Designing a nanobody against cytidine deaminase

Target, cytidine deaminase: MATTDLIELAIETSKQAYVPYSHFPVGAVLVAKDGNIYTGVNIENASYPLTNCGERTAIFKAVSEGQREFSELIVYGQTEKPISPCGACRQVMVEFFEQDLKVTLVAKDKSTVEMTVGELLPYSFTDLN

Starting nanobody, numbered sequentially along its chain: QVQLQESGGGLVQAGGSLRLSCAASGTDDKVYLMGWYRQAPGKEREFVATIDLRLDTDYADSVKGRFTISRDNAKNTVYLQMNSLKPEDTAVYYCAVIIQFPNPTGTYRRYWGQGTQVTVSS

Predicted starting complex, target first:
Amino acid sequence: MATTDLIELAIETSKQAYVPYSHFPVGAVLVAKDGNIYTGVNIENASYPLTNCGERTAIFKAVSEGQREFSELIVYGQTEKPISPCGACRQVMVEFFEQDLKVTLVAKDKSTVEMTVGELLPYSFTDLN
Amino acid sequence: QVQLQESGGGLVQAGGSLRLSCAASGTDDKVYLMGWYRQAPGKEREFVATIDLRLDTDYADSVKGRFTISRDNAKNTVYLQMNSLKPEDTAVYYCAVIIQFPNPTGTYRRYWGQGTQVTVSS
Repeated sequence: MATTDLIELAIETSKQAYVPYSHFPVGAVLVAKDGNIYTGVNIENASYPLTNCGERTAIFKAVSEGQREFSELIVYGQTEKPISPCGACRQVMVEFFEQDLKVTLVAKDKSTVEMTVGELLPYSFTDLN
Repeated sequence: QVQLQESGGGLVQAGGSLRLSCAASGTDDKVYLMGWYRQAPGKEREFVATIDLRLDTDYADSVKGRFTISRDNAKNTVYLQMNSLKPEDTAVYYCAVIIQFPNPTGTYRRYWGQGTQVTVSS
């Protein structure tokens, strides 16, 4: 896989996760079209609605620095099967990503599933008209 | 400007050995991860080996026990020692590095080399 170096970065990134409640670290690696790479981890809160997932952490970091165009996202979790992003993270992906952007979902044994953003959230809510 | 210079490819008979080198220049920033990938004609580029700053390594199953990755941090250079070469190892070998930039913290960038041909004859 040509993404193995990004997967290794996601695994290492996950070690910085703040997960005292779930004990379930997630690492995310977001590649912008200009070649810059943004990392993110889940950051939990005792009030669970305030918890921020690793994917959103990476996305918000990149967007806050002015990035608007992305090429791929890698998400790692210590799961038996490749990690499944929550619905809120899928909605945030649709806000900022093209429908065909590749998302690589990585399990603890490094097995992967590749999906597009459109496959993760079909018929999505993208228009307030 | 970051530049990667690959060398060490060539033609070798099955069972032979080659040593690939890739030097990263044009940066004072920390080279976090270095690795080798390969692409055979008509196939997708595939992972071969990686090595991080702590010298922890990872290998594709197809090369374990035959290939050894190493790095010299003083020279920002990664090496791939390829032993017991087989015809199926024939490919263009690409160096890849991930460089960590301190501003902003947690920003990285991946760079690819131009590739070096390895041909293993039966």

All structures and outcomes here come from computer prediction, not from laboratory measurement.

1. Q: The nanobody receives T50->N, P104->H and R109->Y. T50 has no steady contact, P104 rests on target E65, and R109 lies against target G35 and hydrogen-bonds to the D34 backbone. Can this variant out-bind the parent, here the starting design? A: No, its predicted binding falls short. Y109 keeps the arginine's contacts and adds target N36, while H104 only grazes E65 and N50 brushes target T4, D5 and E8. Looser packing at 104 may contribute, but no substitution is tested alone.

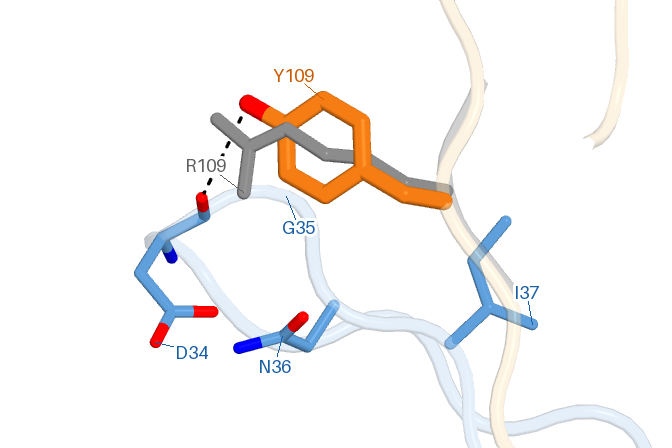
R109->Y near target D34, G35 and N36, with the old side chain gray, the new one orange and target residues blue. In every panel, a dashed line is a polar contact in that particular model; the text follows the consensus of the predictions, so the two can differ.

2. Q: Binder D58 forms a salt bridge with target K110 but sits near the like-charged E8. Binder R110 pairs with target D5 and E72, packs against L6 and hydrogen-bonds to the A2 backbone. Do D58->V and R110->Q impair binding? A: Yes, predicted binding is impaired. Both new side chains make only glancing contact. Neither is charged, so the lost salt bridges are a likely cause.

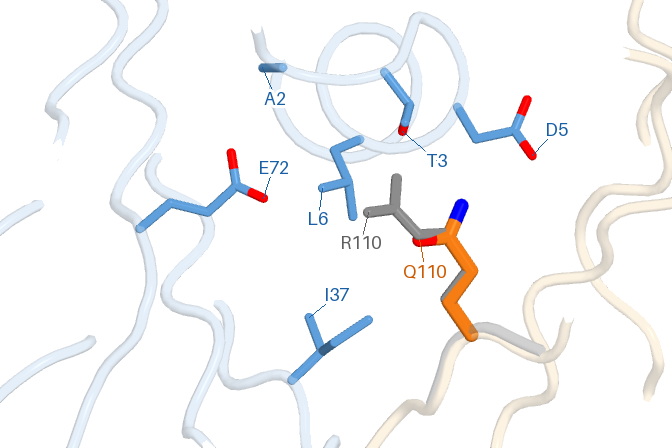
R110->Q near target D5, L6 and E72.

3. Q: In CDR3, A96 grazes target D5 and R109 holds target D34 and G35. Y108 packs against target L9, I37 and T39 and pairs backbones with I37. Would you keep or drop A96->N, Y108->L and R109->T? A: Drop them; predicted binding suffers badly. No reliable pose emerges. Leucine may be a poor replacement for a flat ring spanning helix and strand, though the other substitutions could share the blame.

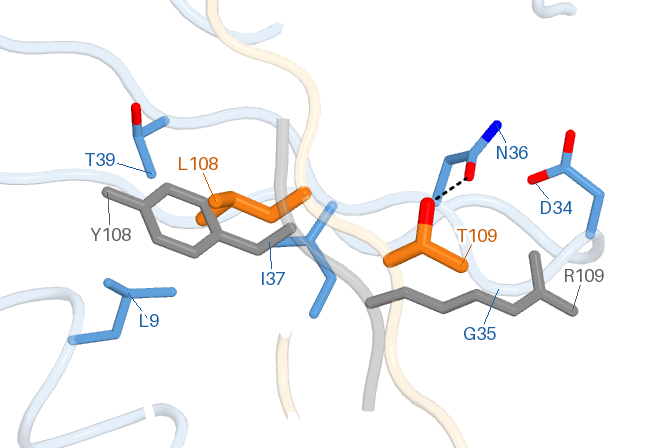
Y108->L and R109->T near target L9, D34, I37 and T39.

4. Q: Binder T107 touches target N36, and Y108 covers target L9, I37 and T39. Is T107->I with Y108->D an upgrade over the parent? A: No, it is a large predicted downgrade. The variant cannot be placed with confidence. Aspartate would put a charge against a largely hydrophobic patch, which is probably costly.

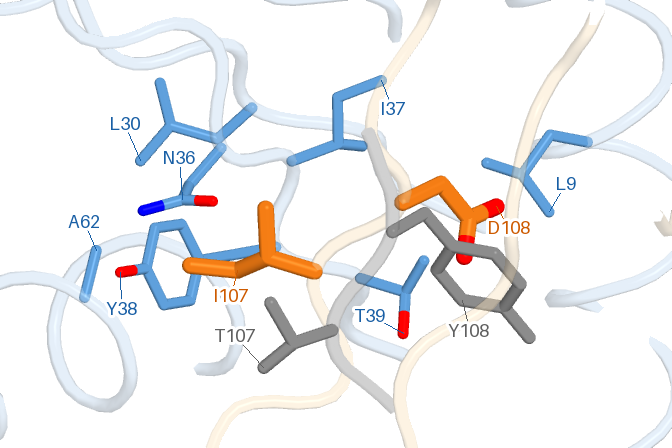
Y108->D and T107->I laid onto the parent's pose, near target L9, N36, I37 and T39.

5. Q: Y32 in CDR1 lies on the target helix at L9 and E12, and binder T107 touches target N36. Can Y32->M with T107->I out-bind the parent? A: No, the prediction is a tie, and the parent stays. M32 makes no lasting contact, but binder L33 reaches target L9, and I107 packs against both N36 and Y38. Isoleucine thus seems tolerated, which points to Y108->D as the problem in trial 4.

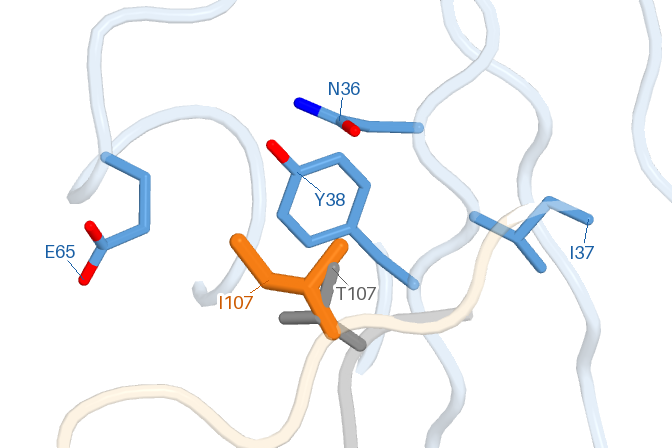
T107->I near target N36 and Y38.

6. Q: Binder Y32 touches target L9 and E12, T50 has no regular partner, and R109 meets target D34 and G35. Do Y32->E, T50->P and R109->L impair binding? A: Yes, severely, according to the prediction. There is no dependable pose to inspect. Glutamate could repel target E12, and proline could distort the nanobody's strand, but these effects cannot be separated from the loss of R109.

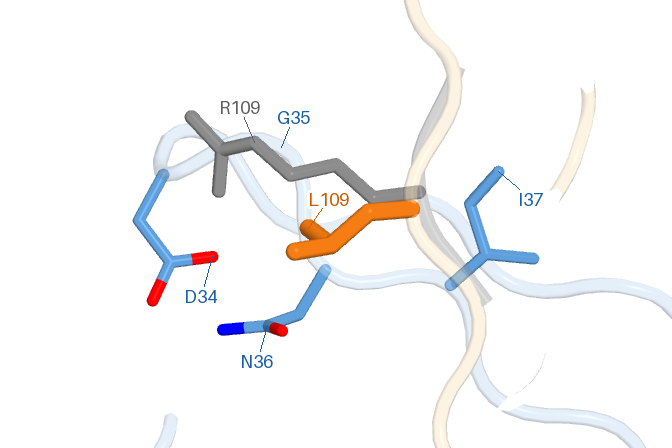
R109->L near target D34, G35 and N36.

7. Q: Neither L53 in CDR2 nor T105 in CDR3 touches the target consistently. Would you keep or drop L53->D and T105->A? A: Keep them; predicted binding improves, and this variant becomes the parent. D53 remains out of contact and A105 just brushes target K61, so the contacts do not explain the gain.

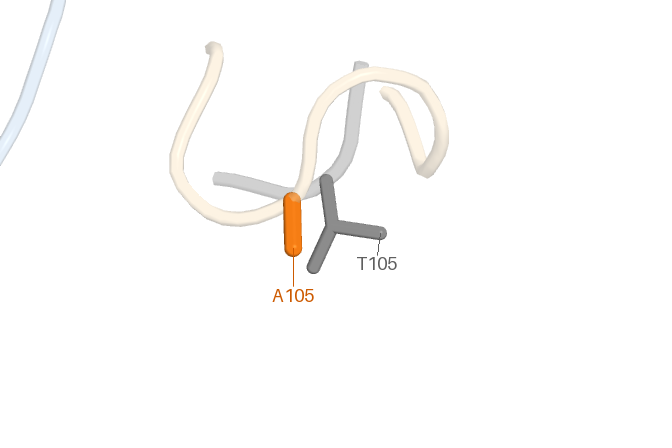
T105->A, with no target residue close enough to be drawn.

8. Q: Binder K30 has no steady contact, while D58 sits between an attractive target K110 and a repulsive E8. Is K30->I with D58->N an upgrade over the parent? A: No, it is a predicted sideways move and is not carried forward. I30 stays clear of the target, and N58 hydrogen-bonds to E8. The neutral amide gives up a salt bridge but relieves a repulsion, and the two may cancel.

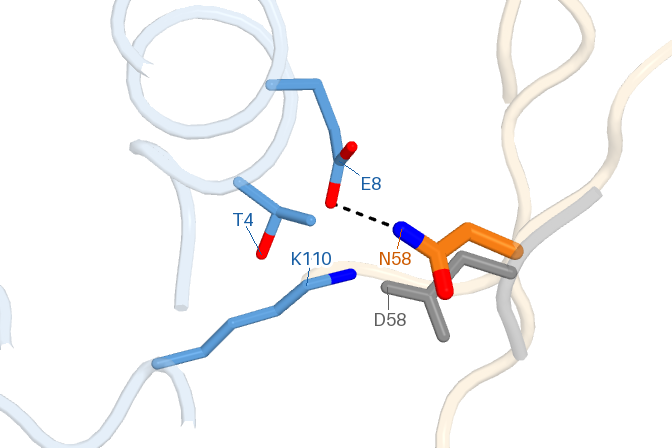
D58->N near target T4, E8 and K110.

9. Q: Binder D29 and D52 lack steady contacts, and Y32 rests on target L9 and E12. Can D29->F, Y32->P and D52->L together out-bind the parent? A: No, they tie in the prediction, so the parent stays. F29 and P32 make no lasting contact, and binder P104 and G106 lose their hold on target E65 and T39. However, L52 packs against target E12, and binder L33 and I98 reach E8 and L9, perhaps making up for the missing tyrosine.

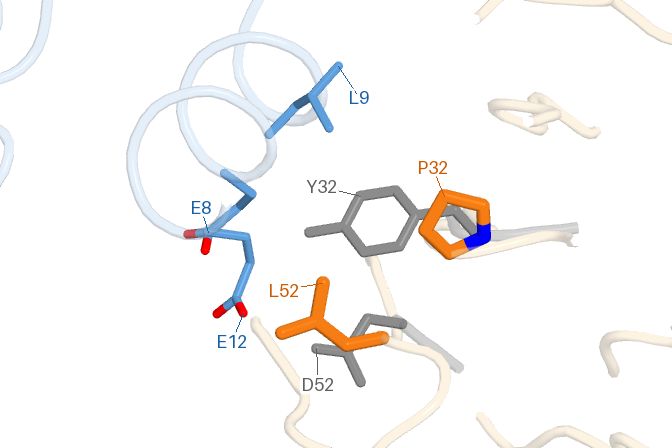
Y32->P and D52->L near target E8, L9 and E12.

10. Q: Binder Y32 and Y108 both touch target L9, Y108 also covers I37 and T39, and R109 lies along target D34 to N36. Do Y32->K, Y108->I and R109->E impair binding? A: Yes, predicted binding is greatly impaired. No trustworthy pose is found. Both rings are removed from L9 and a negative charge arrives near D34, and either could contribute.

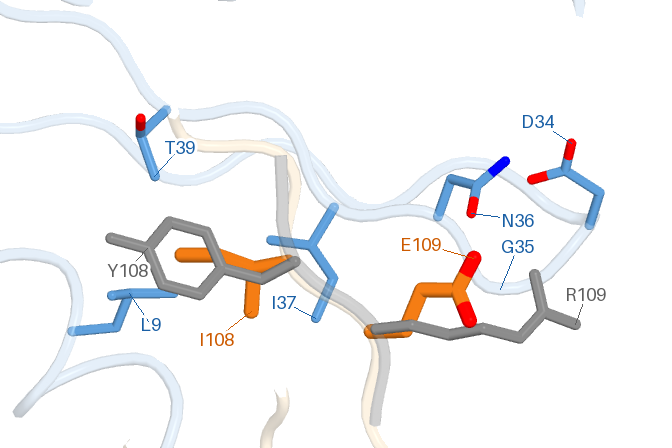
Y108->I and R109->E laid onto the parent's pose, near target L9, D34, I37 and T39.

11. Q: Binder R110 pairs with target D5 and packs against L6, while Y32 touches target L9 and E12. Would you keep or drop Y32->S and R110->Y? A: Drop them; predicted binding suffers heavily. The complex has no convincing pose. Since Y32 is replaced without net loss in trials 5 and 9, suspicion falls on R110->Y, which trades a flexible positive side chain for a rigid, uncharged ring.

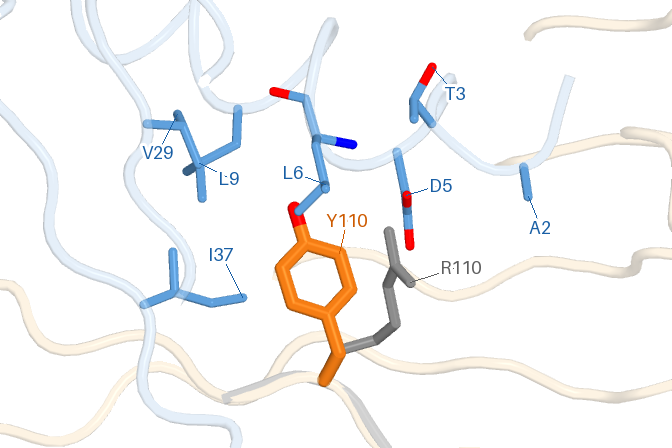
R110->Y laid onto the parent's pose, near target T3, D5 and L6.

12. Q: Binder R54 forms a salt bridge with target E12, close to the like-charged K15, and Y108 covers target L9, I37 and T39. Is R54->L with Y108->H an upgrade over the parent? A: No, it is a predicted downgrade. L54 is out of contact. H108 keeps L9, I37 and the backbone pairing but loses T39, and binder G106 loses a backbone bond to T39 too. The smaller ring seems to fill the site only partly, though the lost salt bridge may also count.

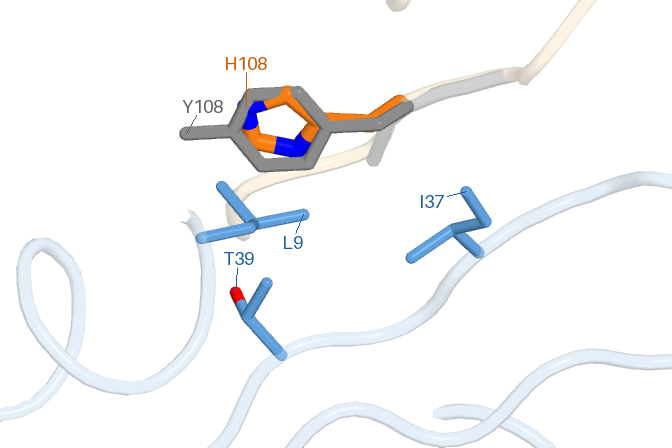
Y108->H near target L9, I37 and T39.

13. Q: Binder D58 pairs with target K110, G106 hydrogen-bonds through its backbone to target T39, and Y108 spans target L9, I37 and T39. Can D58->Q, G106->M and Y108->H out-bind the parent? A: No, the variant is predicted to fall short. Q58 only skims target E8 and K110, M106 loses the bonds to T39, and H108 again misses T39. Binder Y32 and P104 also slip off target E12 and E65. Both histidine variants loosen the grip on T39, a plausible shared cause.

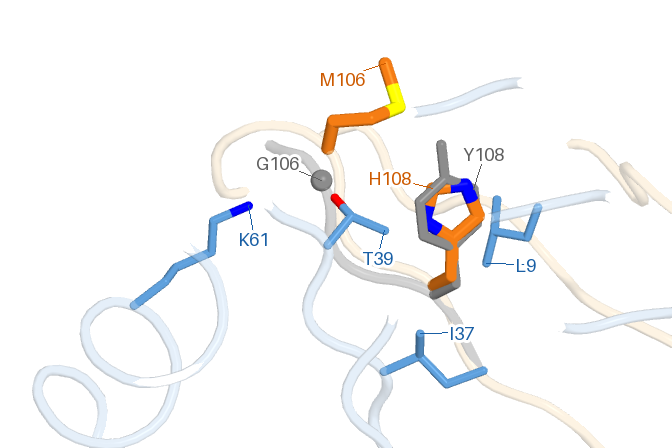
Y108->H and G106->M near target L9, I37 and T39.

14. Q: Binder Y32 touches target L9 and E12, R54 pairs with E12, and R110 meets target D5 and L6. Do Y32->I, R54->K and R110->Q impair binding? A: Yes, and the predicted loss is large. K54 preserves its salt bridge, but I32 only grazes L9, and Q110 trades D5 and L6 for a hydrogen bond to target T3. Every variant lacking R110 fares worse, suggesting that its charge and reach matter.

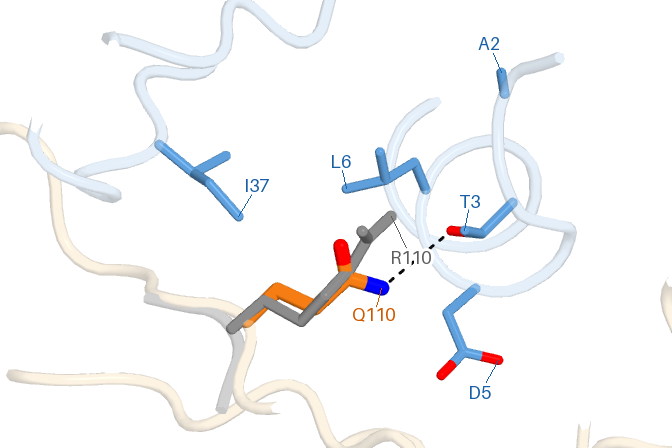
R110->Q near target T3, D5 and L6.

15. Q: Binder D52 and P102 have no steady contact, and D58 lies between target E8 and K110. Would you keep or drop D52->L, D58->N and P102->R? A: Keep them; predicted binding improves, making this the new parent. L52 packs against target E12, N58 hydrogen-bonds to E8, and R102 stays out of contact. Binder A105 replaces P104 against target E65. Shedding negative charge opposite an acidic helix may help, but D52->L and D58->N each appeared in an earlier tie, so no single substitution earns the credit.

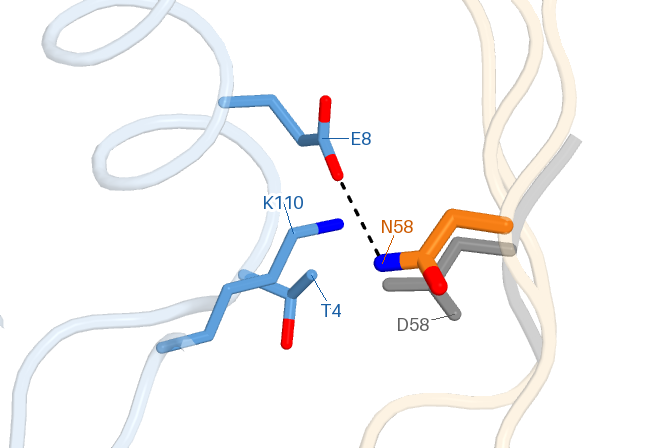
D58->N near target T4, E8 and K110.

16. Q: Binder N58 hydrogen-bonds to target E8, and I98 in CDR3 packs against target D5. Is N58->S with I98->A an upgrade over the parent? A: No, it is a steep predicted downgrade. No pose is reliable. Serine may be too short to reach E8, and alanine would probably leave a gap over D5.

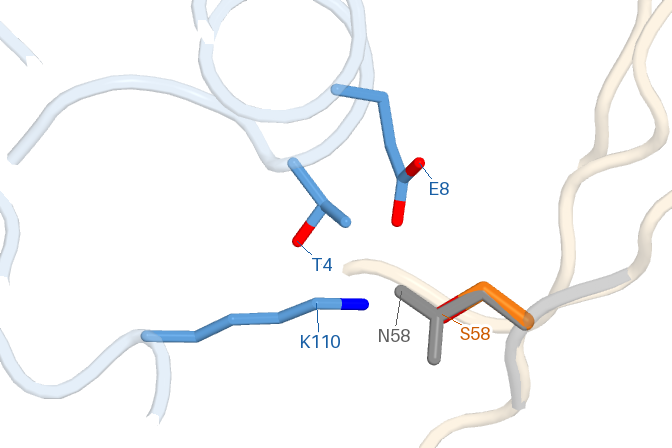
N58->S laid onto the parent's pose, near target T4, E8 and K110.

17. Q: With binder N58 still bonded to target E8 and I98 against D5, can N58->Y and I98->G out-bind the parent? A: No, predicted binding falls far short. Again the pose is uncertain. Both a smaller and a larger residue at 58 lose heavily when I98 is trimmed, which casts suspicion on the missing isoleucine without isolating it.

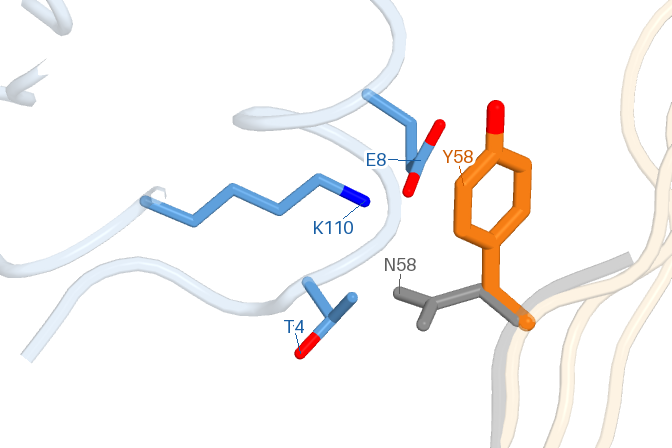
N58->Y laid onto the parent's pose, near target T4, E8 and K110.

18. Q: Binder R54 pairs with target E12, A105 rests on target E65, and T107 touches target Y38. Do R54->K, A105->I and T107->V impair binding? A: No; predicted binding is left intact, and the parent stays. K54 and I105 make no steady contact, while V107 packs against target N36 and Y38. Either the lost contacts are minor or the valine offsets them.

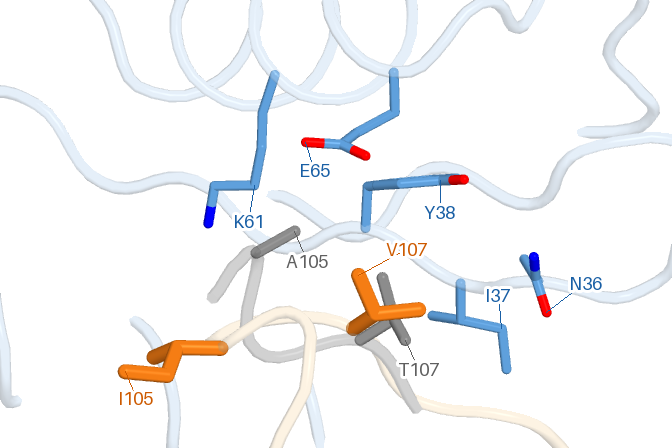
T107->V and A105->I near target N36, Y38 and E65.

The best design comes from trial 15 and carries D52->L, L53->D, D58->N, P102->R and T105->A. It is predicted to bind far better than the start, with moderate confidence in the modelled interface.

Final nanobody: QVQLQESGGGLVQAGGSLRLSCAASGTDDKVYLMGWYRQAPGKEREFVATILDRLDTNYADSVKGRFTISRDNAKNTVYLQMNSLKPEDTAVYYCAVIIQFRNPAGTYRRYWGQGTQVTVSS

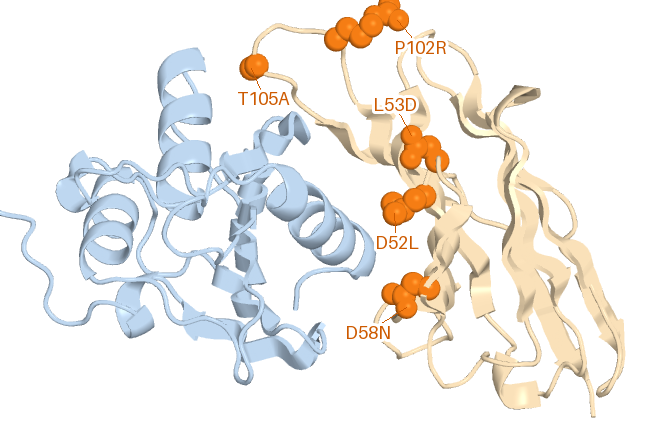
The final complex, with the target pale blue, the binder pale orange and side chains that differ from the start as orange spheres.

The predictions favor a binder that grips both the target's acidic N-terminal helix and the neighboring stretch from D34 to T39. CDR3 appears to carry most of the interface: tyrosine at 108 covers target L9, I37 and T39, arginine at 110 meets D5 and L6, and isoleucine at 98 packs against D5. Binder R109 follows target D34 to N36, while framework Y37 and F47, never varied, hold target T3 to D5. Opposite target E12 and E8, the best design uses leucine at 52 and a neutral hydrogen-bonding amide at 58. Binder positions 32 and 107 seem more forgiving.

Although these substitutions were only tested in combination, the predictions argue against a smaller, aliphatic or charged residue at 108, losing the arginine at 109 or 110, trimming I98, and adding negative charge beside the target's acidic residues.